Mutations in a minibinder against ribose 5-phosphate isomerase B

The target is ribose 5-phosphate isomerase B from Bacillota.

Target sequence: MRIVVASDHGGFEYKNEIRRHLEKRGFQVLDVGTFSNESVNYPDYAAAAAKKVANGDADRGILVCTSGEGVMIAANKIKGVRAGIGYNDTVSRLLREHNDANVISFGQKFMELDDVIRRVDIFLETPFNGGRHANRVEIIKNIEKDK

Starting binder sequence: HSEEEEQEEENRSLLRALRILLRGVKEVEREYFELLRRGDYTPQELQIIFNRFENMMVMLEYLRENYPSVQENPELRRIAEEILRRLEERKRDQ

Modelled complex:
Amino acid sequence: MRIVVASDHGGFEYKNEIRRHLEKRGFQVLDVGTFSNESVNYPDYAAAAAKKVANGDADRGILVCTSGEGVMIAANKIKGVRAGIGYNDTVSRLLREHNDANVISFGQKFMELDDVIRRVDIFLETPFNGGRHANRVEIIKNIEKDK
Amino acid sequence: HSEEEEQEEENRSLLRALRILLRGVKEVEREYFELLRRGDYTPQELQIIFNRFENMMVMLEYLRENYPSVQENPELRRIAEEILRRLEERKRDQ
């Protein structure tokens, strides 16, 4: 499984800890930045990562900013991406099971690192359930086509 | 006028992003050459270094593709070309 990670400056530390965790677990990790604590525009990093998921170069994306909201919003503008915020364990599982989410986001300021790491593992390990949920995902894909 | 102000702000943001990227490349280059100097590295250690260079190329390509100024503005182009030269040189080492 190939995983792309990205953040702005507000998510920089958690993005690096997520990368290290995934490397220790043997995942192939694409870290597209940011690369320092200096202020940057989060949409560029979110979009760069989201495009890797959309074109199949990565199977999953993990994004971090201050609240997790900005990177999620930006990622969802990329056709083929379904991004959600991992604000608890249950939601992190349901993003996969029900929504076929391929990107998860976190907020470094509002979430504990241990919780984020656990939710990353939940997100990566949880399969999509298919069935009626696939029909709903298809509706989401059709909304994208009109753009 | 307002379009000009937006373009100048965009160019300042691009400059910061490119400077950050160039510094990142130089930091990984220092790690790479120290690894080579040590001489007892594993293939896995070397592959991690090359993966980091490849990831930085992804971000450079994103900026060049999405912001015409990276090619058109001389200051931005100079830094982007320096990043590209370094990354291509490291790729040839692989």

Every structure and every change in binding described here is a computer prediction, not a laboratory measurement.

The first mutant carries L21R and Y62L, and its predicted binding is far weaker than that of the starting design, which remains the incumbent, the best design so far. The binder's L21, in helix 1, normally rests on target F35. Its Y62, in helix 2, hydrogen-bonds to target D44 and lies along target D44, A47, A48 and K51. The mutant cannot be placed on the target with confidence. Charge beside an aromatic ring and loss of the tyrosine are both plausible causes.

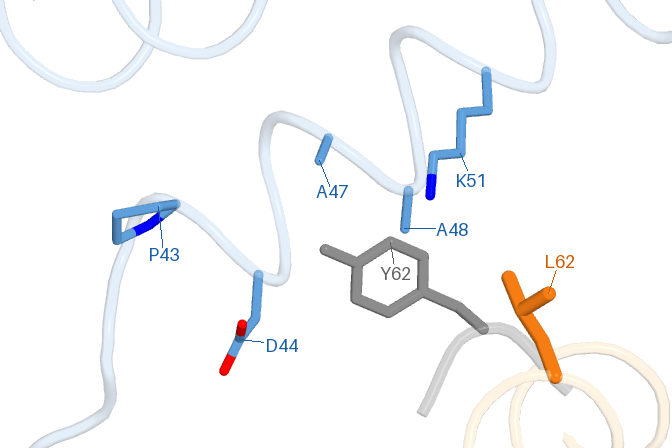
Y62L near target D44, A47, A48 and K51, with the old side chain in gray, the new one in orange and target residues in blue. These views use one predicted model apiece and draw its polar contacts as dashes; the description keeps to bonds found in a majority of the models.

With S13T and N55I, the modelled interface deteriorates sharply. Binder S13 hydrogen-bonds to target N41, whereas threonine only leans against it. Isoleucine keeps the asparagine's contacts with target L30 and D31 and extends to V32 and K52, while binder R16 settles on target S39. However, binder V58 loses target V32, and binder Y62 and N66 both lose target K51. The branched side chain at 55 may gain its contacts at its neighbours' expense.

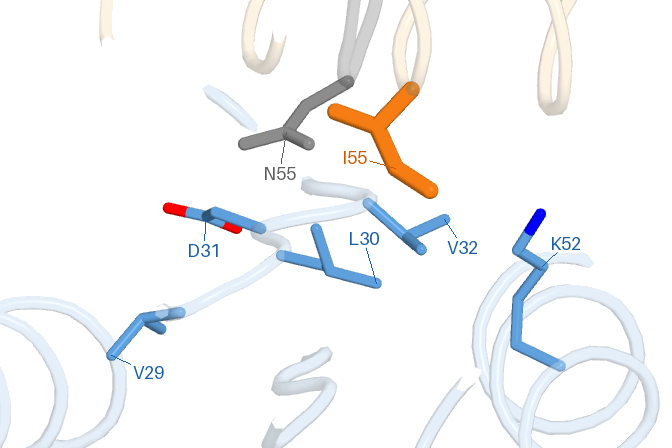
N55I beside target L30, D31, V32 and K52.

The pair I20Q and V58D is predicted to be severely damaging. In the incumbent, I20 lies against target F35 and E38, and V58 against target V32 and K52. No reliable bound arrangement emerges for the mutant. Both mutations put polar groups where hydrocarbon met the target, and the cost of stripping water from them may outweigh any attraction between the aspartate and K52.

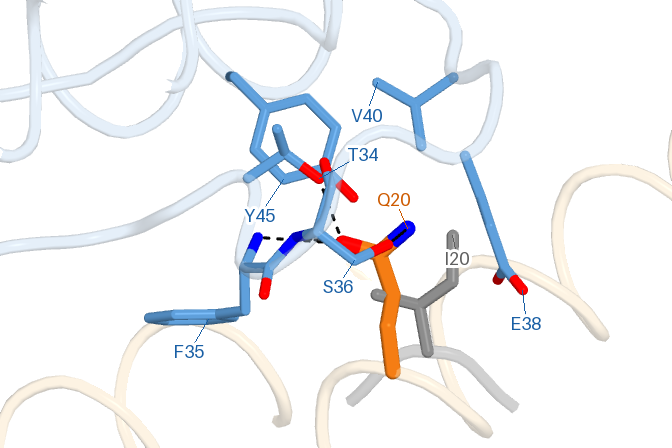
I20Q among target T34, F35, S36 and E38.

Combining I20E with L21F makes predicted binding much weaker. The phenylalanine still meets target F35, but the glutamate gives up that ring and hydrogen-bonds to target S36. It also brings a negative charge close to target E38, whose salt bridge with binder R23 disappears, and binder R52 approaches the similarly charged target R19. Repulsion is a likely burden, which extra contacts from binder M59 to target F35 and A48 do not offset.

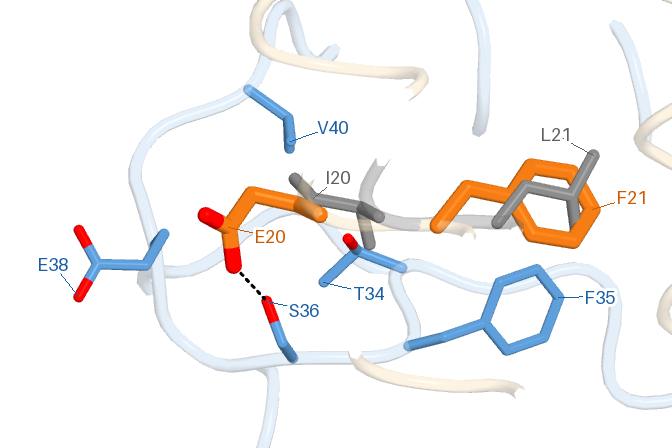
I20E and L21F next to target F35, S36 and E38.

The next mutant has S13K and R16M, and the modelled interface deteriorates. The lysine trades the serine's hydrogen bond to target N41 for one to target S39, while still touching N41. Binder R16 only grazes S39, and its replacement lies against target E38. Losing the N41 bond may matter, as may removing a positive charge near an acidic loop, but the two effects cannot be separated.

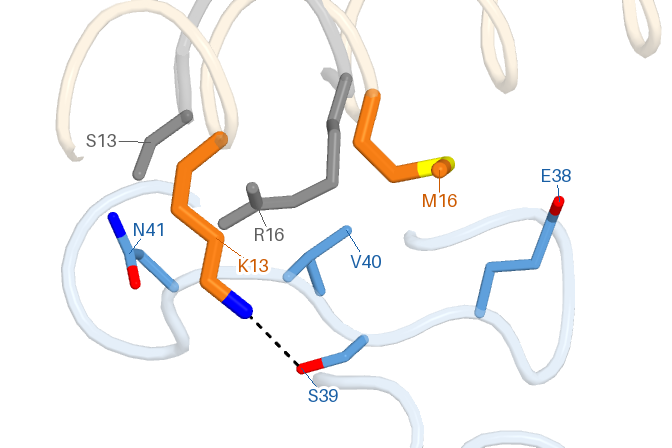
S13K and R16M with target E38, S39, V40 and N41.

I20N together with N55E is predicted to be highly damaging. Polar contacts actually multiply: the new asparagine hydrogen-bonds to target T34, S36 and the backbone of F35, and the glutamate forms a salt bridge with target R19 and a hydrogen bond to the backbone of target D31. Against this, the isoleucine's nonpolar contact with F35 is gone, the glutamate sits near the charge of D31, and binder R52 nears R19. The new hydrogen bonds may do little more than replace those made with water.

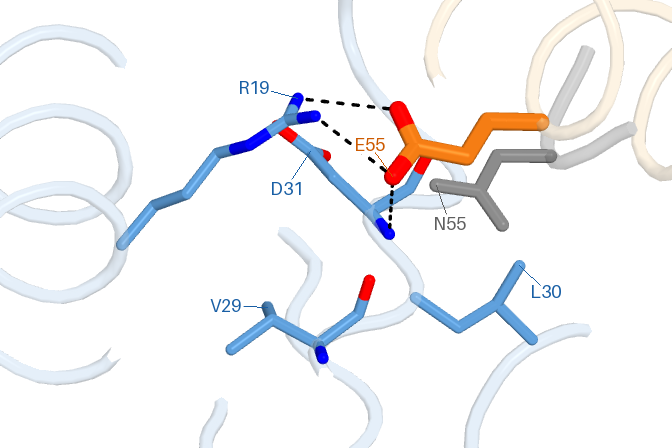
N55E beside target R19, L30 and D31.

When A17L accompanies L21M, predicted binding is far weaker. The incumbent's A17 only brushes target Y45, while L21, a helical turn away, contacts target F35. The mutant has no dependable docked structure, so its contacts cannot show whether the leucine fits poorly at 17 or the flexible methionine is a poor substitute at 21.

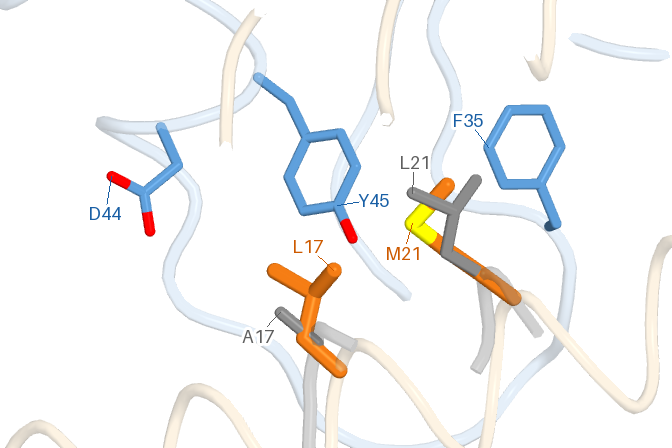
A17L and L21M near target F35, D44 and Y45.

Y62E and N66Y cause the modelled interface to deteriorate greatly. They remove the binder ring that covers the target helix from D44 to K51, its hydroxyl bond to D44, and the binder amide that hydrogen-bonds to K51. The mutant's position on the target is uncertain. A glutamate facing D44 would be expected to repel it, and a tyrosine one turn farther along apparently does not compensate.

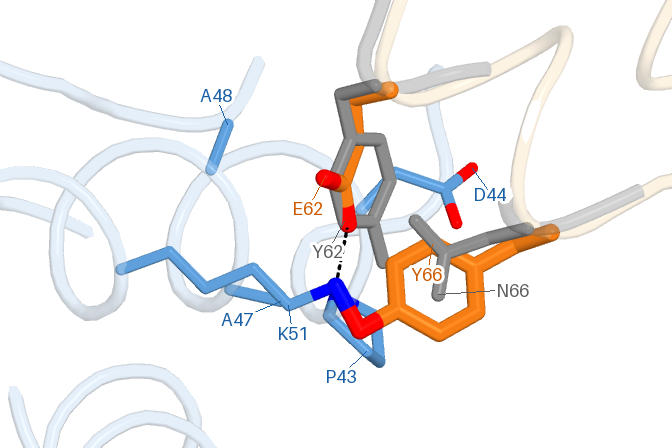
Y62E and N66Y alongside target D44, A47, A48 and K51.

With I48Q and M59F, predicted binding is stronger. Binder position 48 makes no consistent contact as either residue. At 59, methionine touches target D44 and Y45, and phenylalanine keeps both while adding target F35 and A48. A broad, rigid ring probably fills this partly aromatic patch more completely, although a contribution from I48Q cannot be excluded. The mutant becomes the incumbent, and both mutations are carried forward.

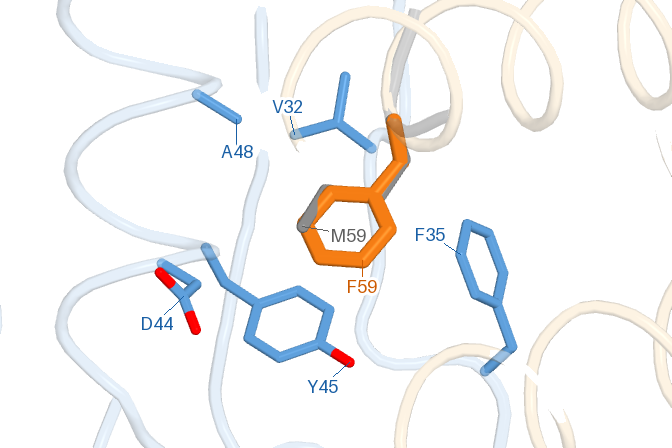
M59F among target F35, D44, Y45 and A48.

E81Q and K91R are predicted to be tolerated, with essentially no change from the new incumbent. Both lie in the binder's helix 4, and neither position engages the target consistently before or after, which probably explains the indifference. They are not retained.

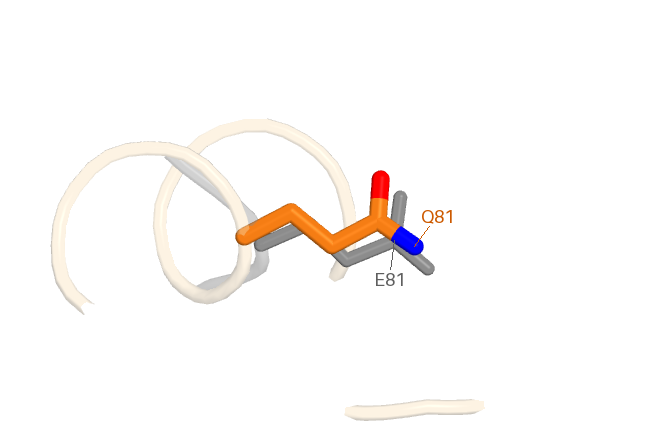
E81Q, with no target residue near enough to be drawn.

R30E and G39P leave predicted binding about the same. Reversing a charge in the binder's helix 1 and stiffening one of its loops are substantial chemical changes, but neither site has a lasting contact with the target in either form. The incumbent stays.

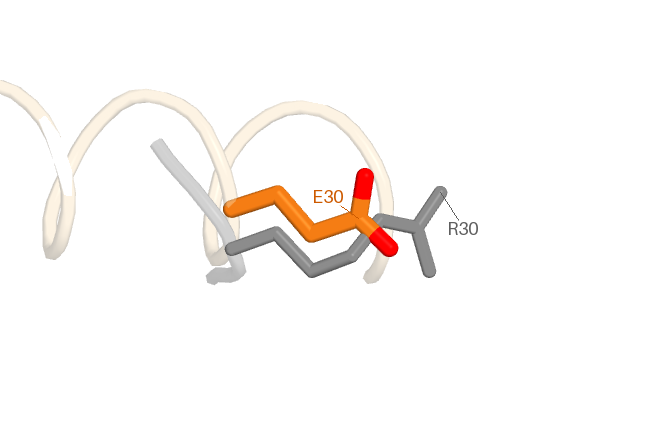
R30E, with no target residue within drawing range.

For V58A with Y62L, the modelled interface deteriorates severely. Binder V58 in the incumbent touches target L30, V32 and K52, a span that alanine is probably too short to cover. Leucine at 62 can supply neither a flat ring nor a hydrogen bond to target D44. As with the earlier mutant containing Y62L, no trustworthy complex results. This suggests that the tyrosine matters, although each mutant has a second mutation that could share the blame.

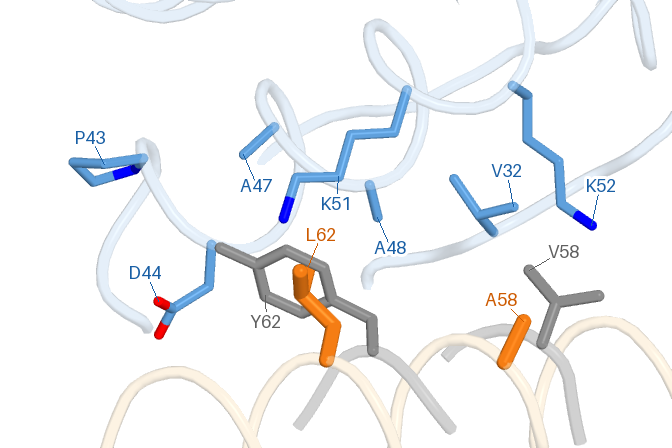
Y62L and V58A near target V32, D44, A48, K51 and K52.

A17S combined with the reversion F59M gives weaker predicted binding. The serine makes only glancing contact with target V40 and Y45, little more than the alanine does. Methionine retains target D44 and Y45 but lets go of F35 and A48, and binder Y62 loses its hydrogen bond to D44. Since binder Q48 is still present, the result supports a role for phenylalanine in the earlier gain, though A17S prevents a clean comparison.

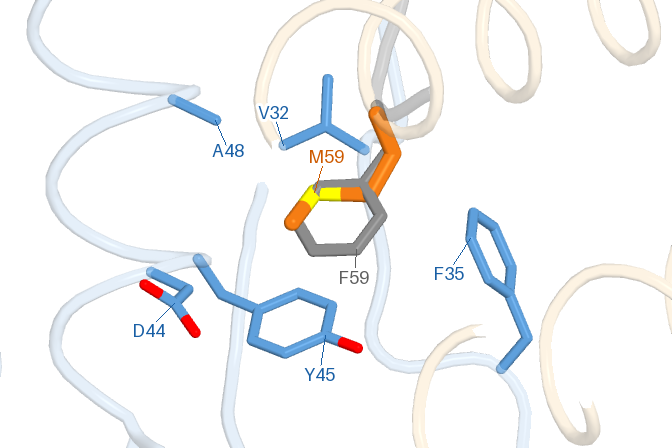
F59M among target F35, D44, Y45 and A48.

The mutations I20Q and N55Q are predicted to be very damaging. Glutamine at 55 touches the same target residues as asparagine, L30 and D31. The clearer change is at 20, where the isoleucine's firm contact with target F35 and E38 gives way to a loose brush with target T34, S36, E38, V40 and Y45. Every polar replacement of binder I20 so far has accompanied a large loss, consistent with a need for a hydrophobic partner for F35.

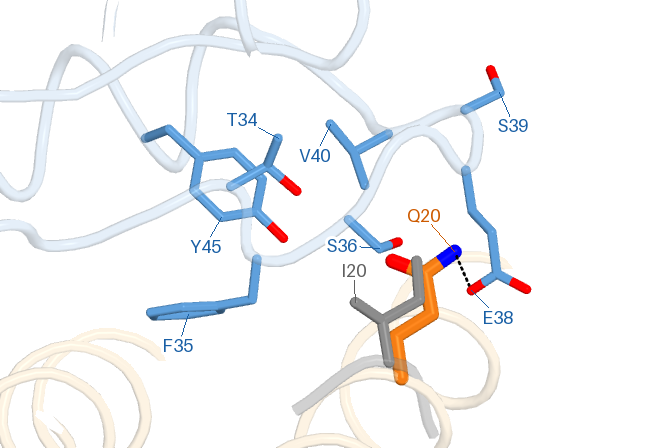
I20Q near target T34, F35, S36, E38 and V40.

Predicted binding is much weaker with L21N and N55F. Asparagine at 21 scarcely reaches target F35, on which the leucine rests. The phenylalanine at 55 keeps target L30 but exchanges D31 for R2. Elsewhere, binder F59 parts from F35, and binder N66 loses its hydrogen bond to target K51. Poorer cover for F35 and a bulky group against the target's strand may both contribute.

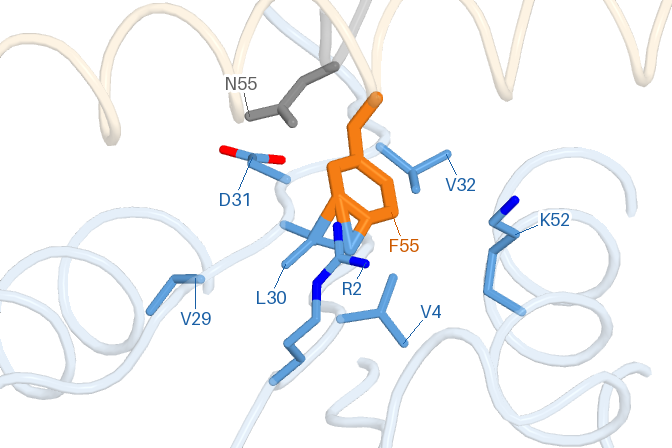
N55F beside target R2, L30, D31 and V32.

With Y62F and Y67F, the modelled interface deteriorates steeply. Each mutation removes only a hydroxyl group, and each hydroxyl is hydrogen-bonded to target D44 in the incumbent. The ring at 62 still lies on target D44, A47, A48 and K51, while the ring at 67, in a binder loop, keeps only marginal contact with D44. With so much packing preserved, the hydrogen bonds appear important as a pair, though their separate shares are unknown.

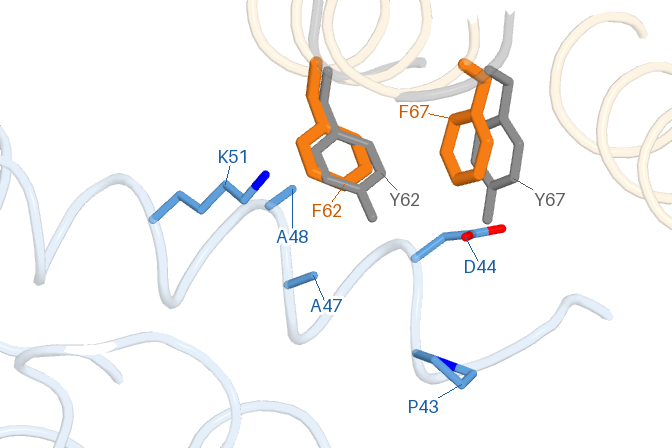
Y62F and Y67F around target D44, with P43, A47, A48 and K51.

L21G paired with F59Y is predicted to be strongly damaging. Both of the incumbent's side chains touch target F35, and F59 also meets target D44, Y45 and A48. Glycine removes one side chain altogether and may loosen helix 1, while tyrosine adds a hydroxyl that may find no room or partner. The mutant cannot be docked reliably, so neither explanation can be checked against contacts.

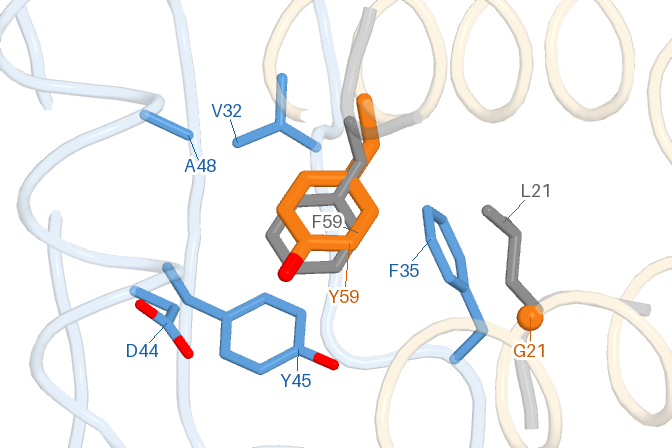
F59Y and L21G near target V32, F35, D44, Y45 and A48.

With A17M and N55G, the modelled interface improves greatly. Where alanine hardly reaches target Y45, methionine lies against both Y45 and D44. Glycine gives up the asparagine's packing on target L30 and D31 and only skims that strand. Nearby in helix 2, binder Q48 now touches target E23 and binder N51 hydrogen-bonds to target Q28. The gain comes even though binder F59 loses target F35 and binder R52 approaches the positive target R19.

One reading is that methionine fills a gap while glycine lets helix 2 settle closer to the target. That would fit the losses seen with isoleucine, glutamate, glutamine and phenylalanine at 55. Size alone may not suffice at 17, since the mutant with leucine there fares badly, albeit alongside L21M. Neither A17M nor N55G is tested alone, so the credit belongs to the pair, and both are kept.

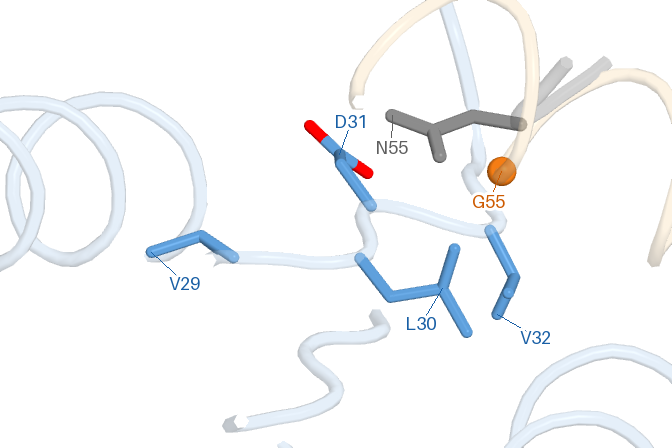
N55G beside target V29, L30, D31 and V32.

This mutant is the best design overall. It carries A17M, I48Q, N55G and M59F, its interface is modelled with confidence, and its predicted binding is far stronger than that of the starting design.

Final binder sequence: HSEEEEQEEENRSLLRMLRILLRGVKEVEREYFELLRRGDYTPQELQQIFNRFEGMMVFLEYLRENYPSVQENPELRRIAEEILRRLEERKRDQ

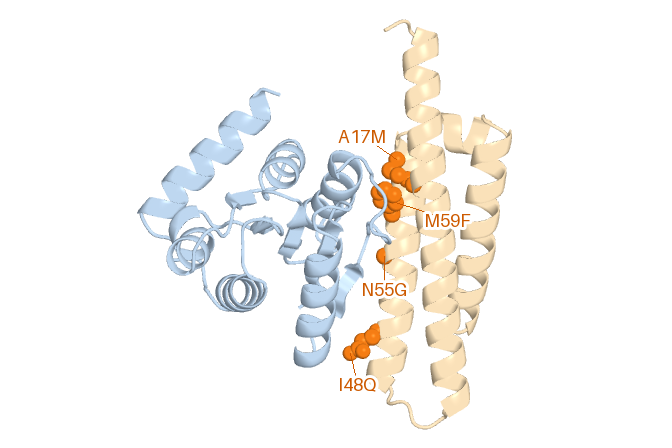
The whole final complex, with the target in pale blue, the binder in pale orange and the side chains that differ from the start as orange spheres.

The predictions favor a binder that covers target F35 and the neighbouring helix face with hydrophobic side chains. In the final model, binder I20, L21 and M56 meet F35, M17 and F59 lie on target D44 and Y45, and V58 rests on target V32 and K52, with F59 also reaching target V32 and A48. They also favor tyrosines at binder positions 62 and 67, both hydrogen-bonded to target D44. Glycine at 55, in company with M17, goes with a wider polar rim, where binder Q48 bonds to the backbone of target E23, N51 bonds to target Q28, and E54 pairs with target R2. Binder S13 and R23 hold the target loop at N41 and E38.

Because the mutations come in pairs, the lessons for single positions are inferences. With that caution, the predictions argue against polar or charged residues at binder positions 20 and 21, a small or acidic residue at 58, larger side chains at 55, acidic groups close to target D31, E38 or D44, and removal of the two tyrosine hydroxyls. Additional polar contacts do not appear to repay lost hydrophobic cover, and the mutations away from the interface at 30, 39, 81 and 91 offer no predicted advantage.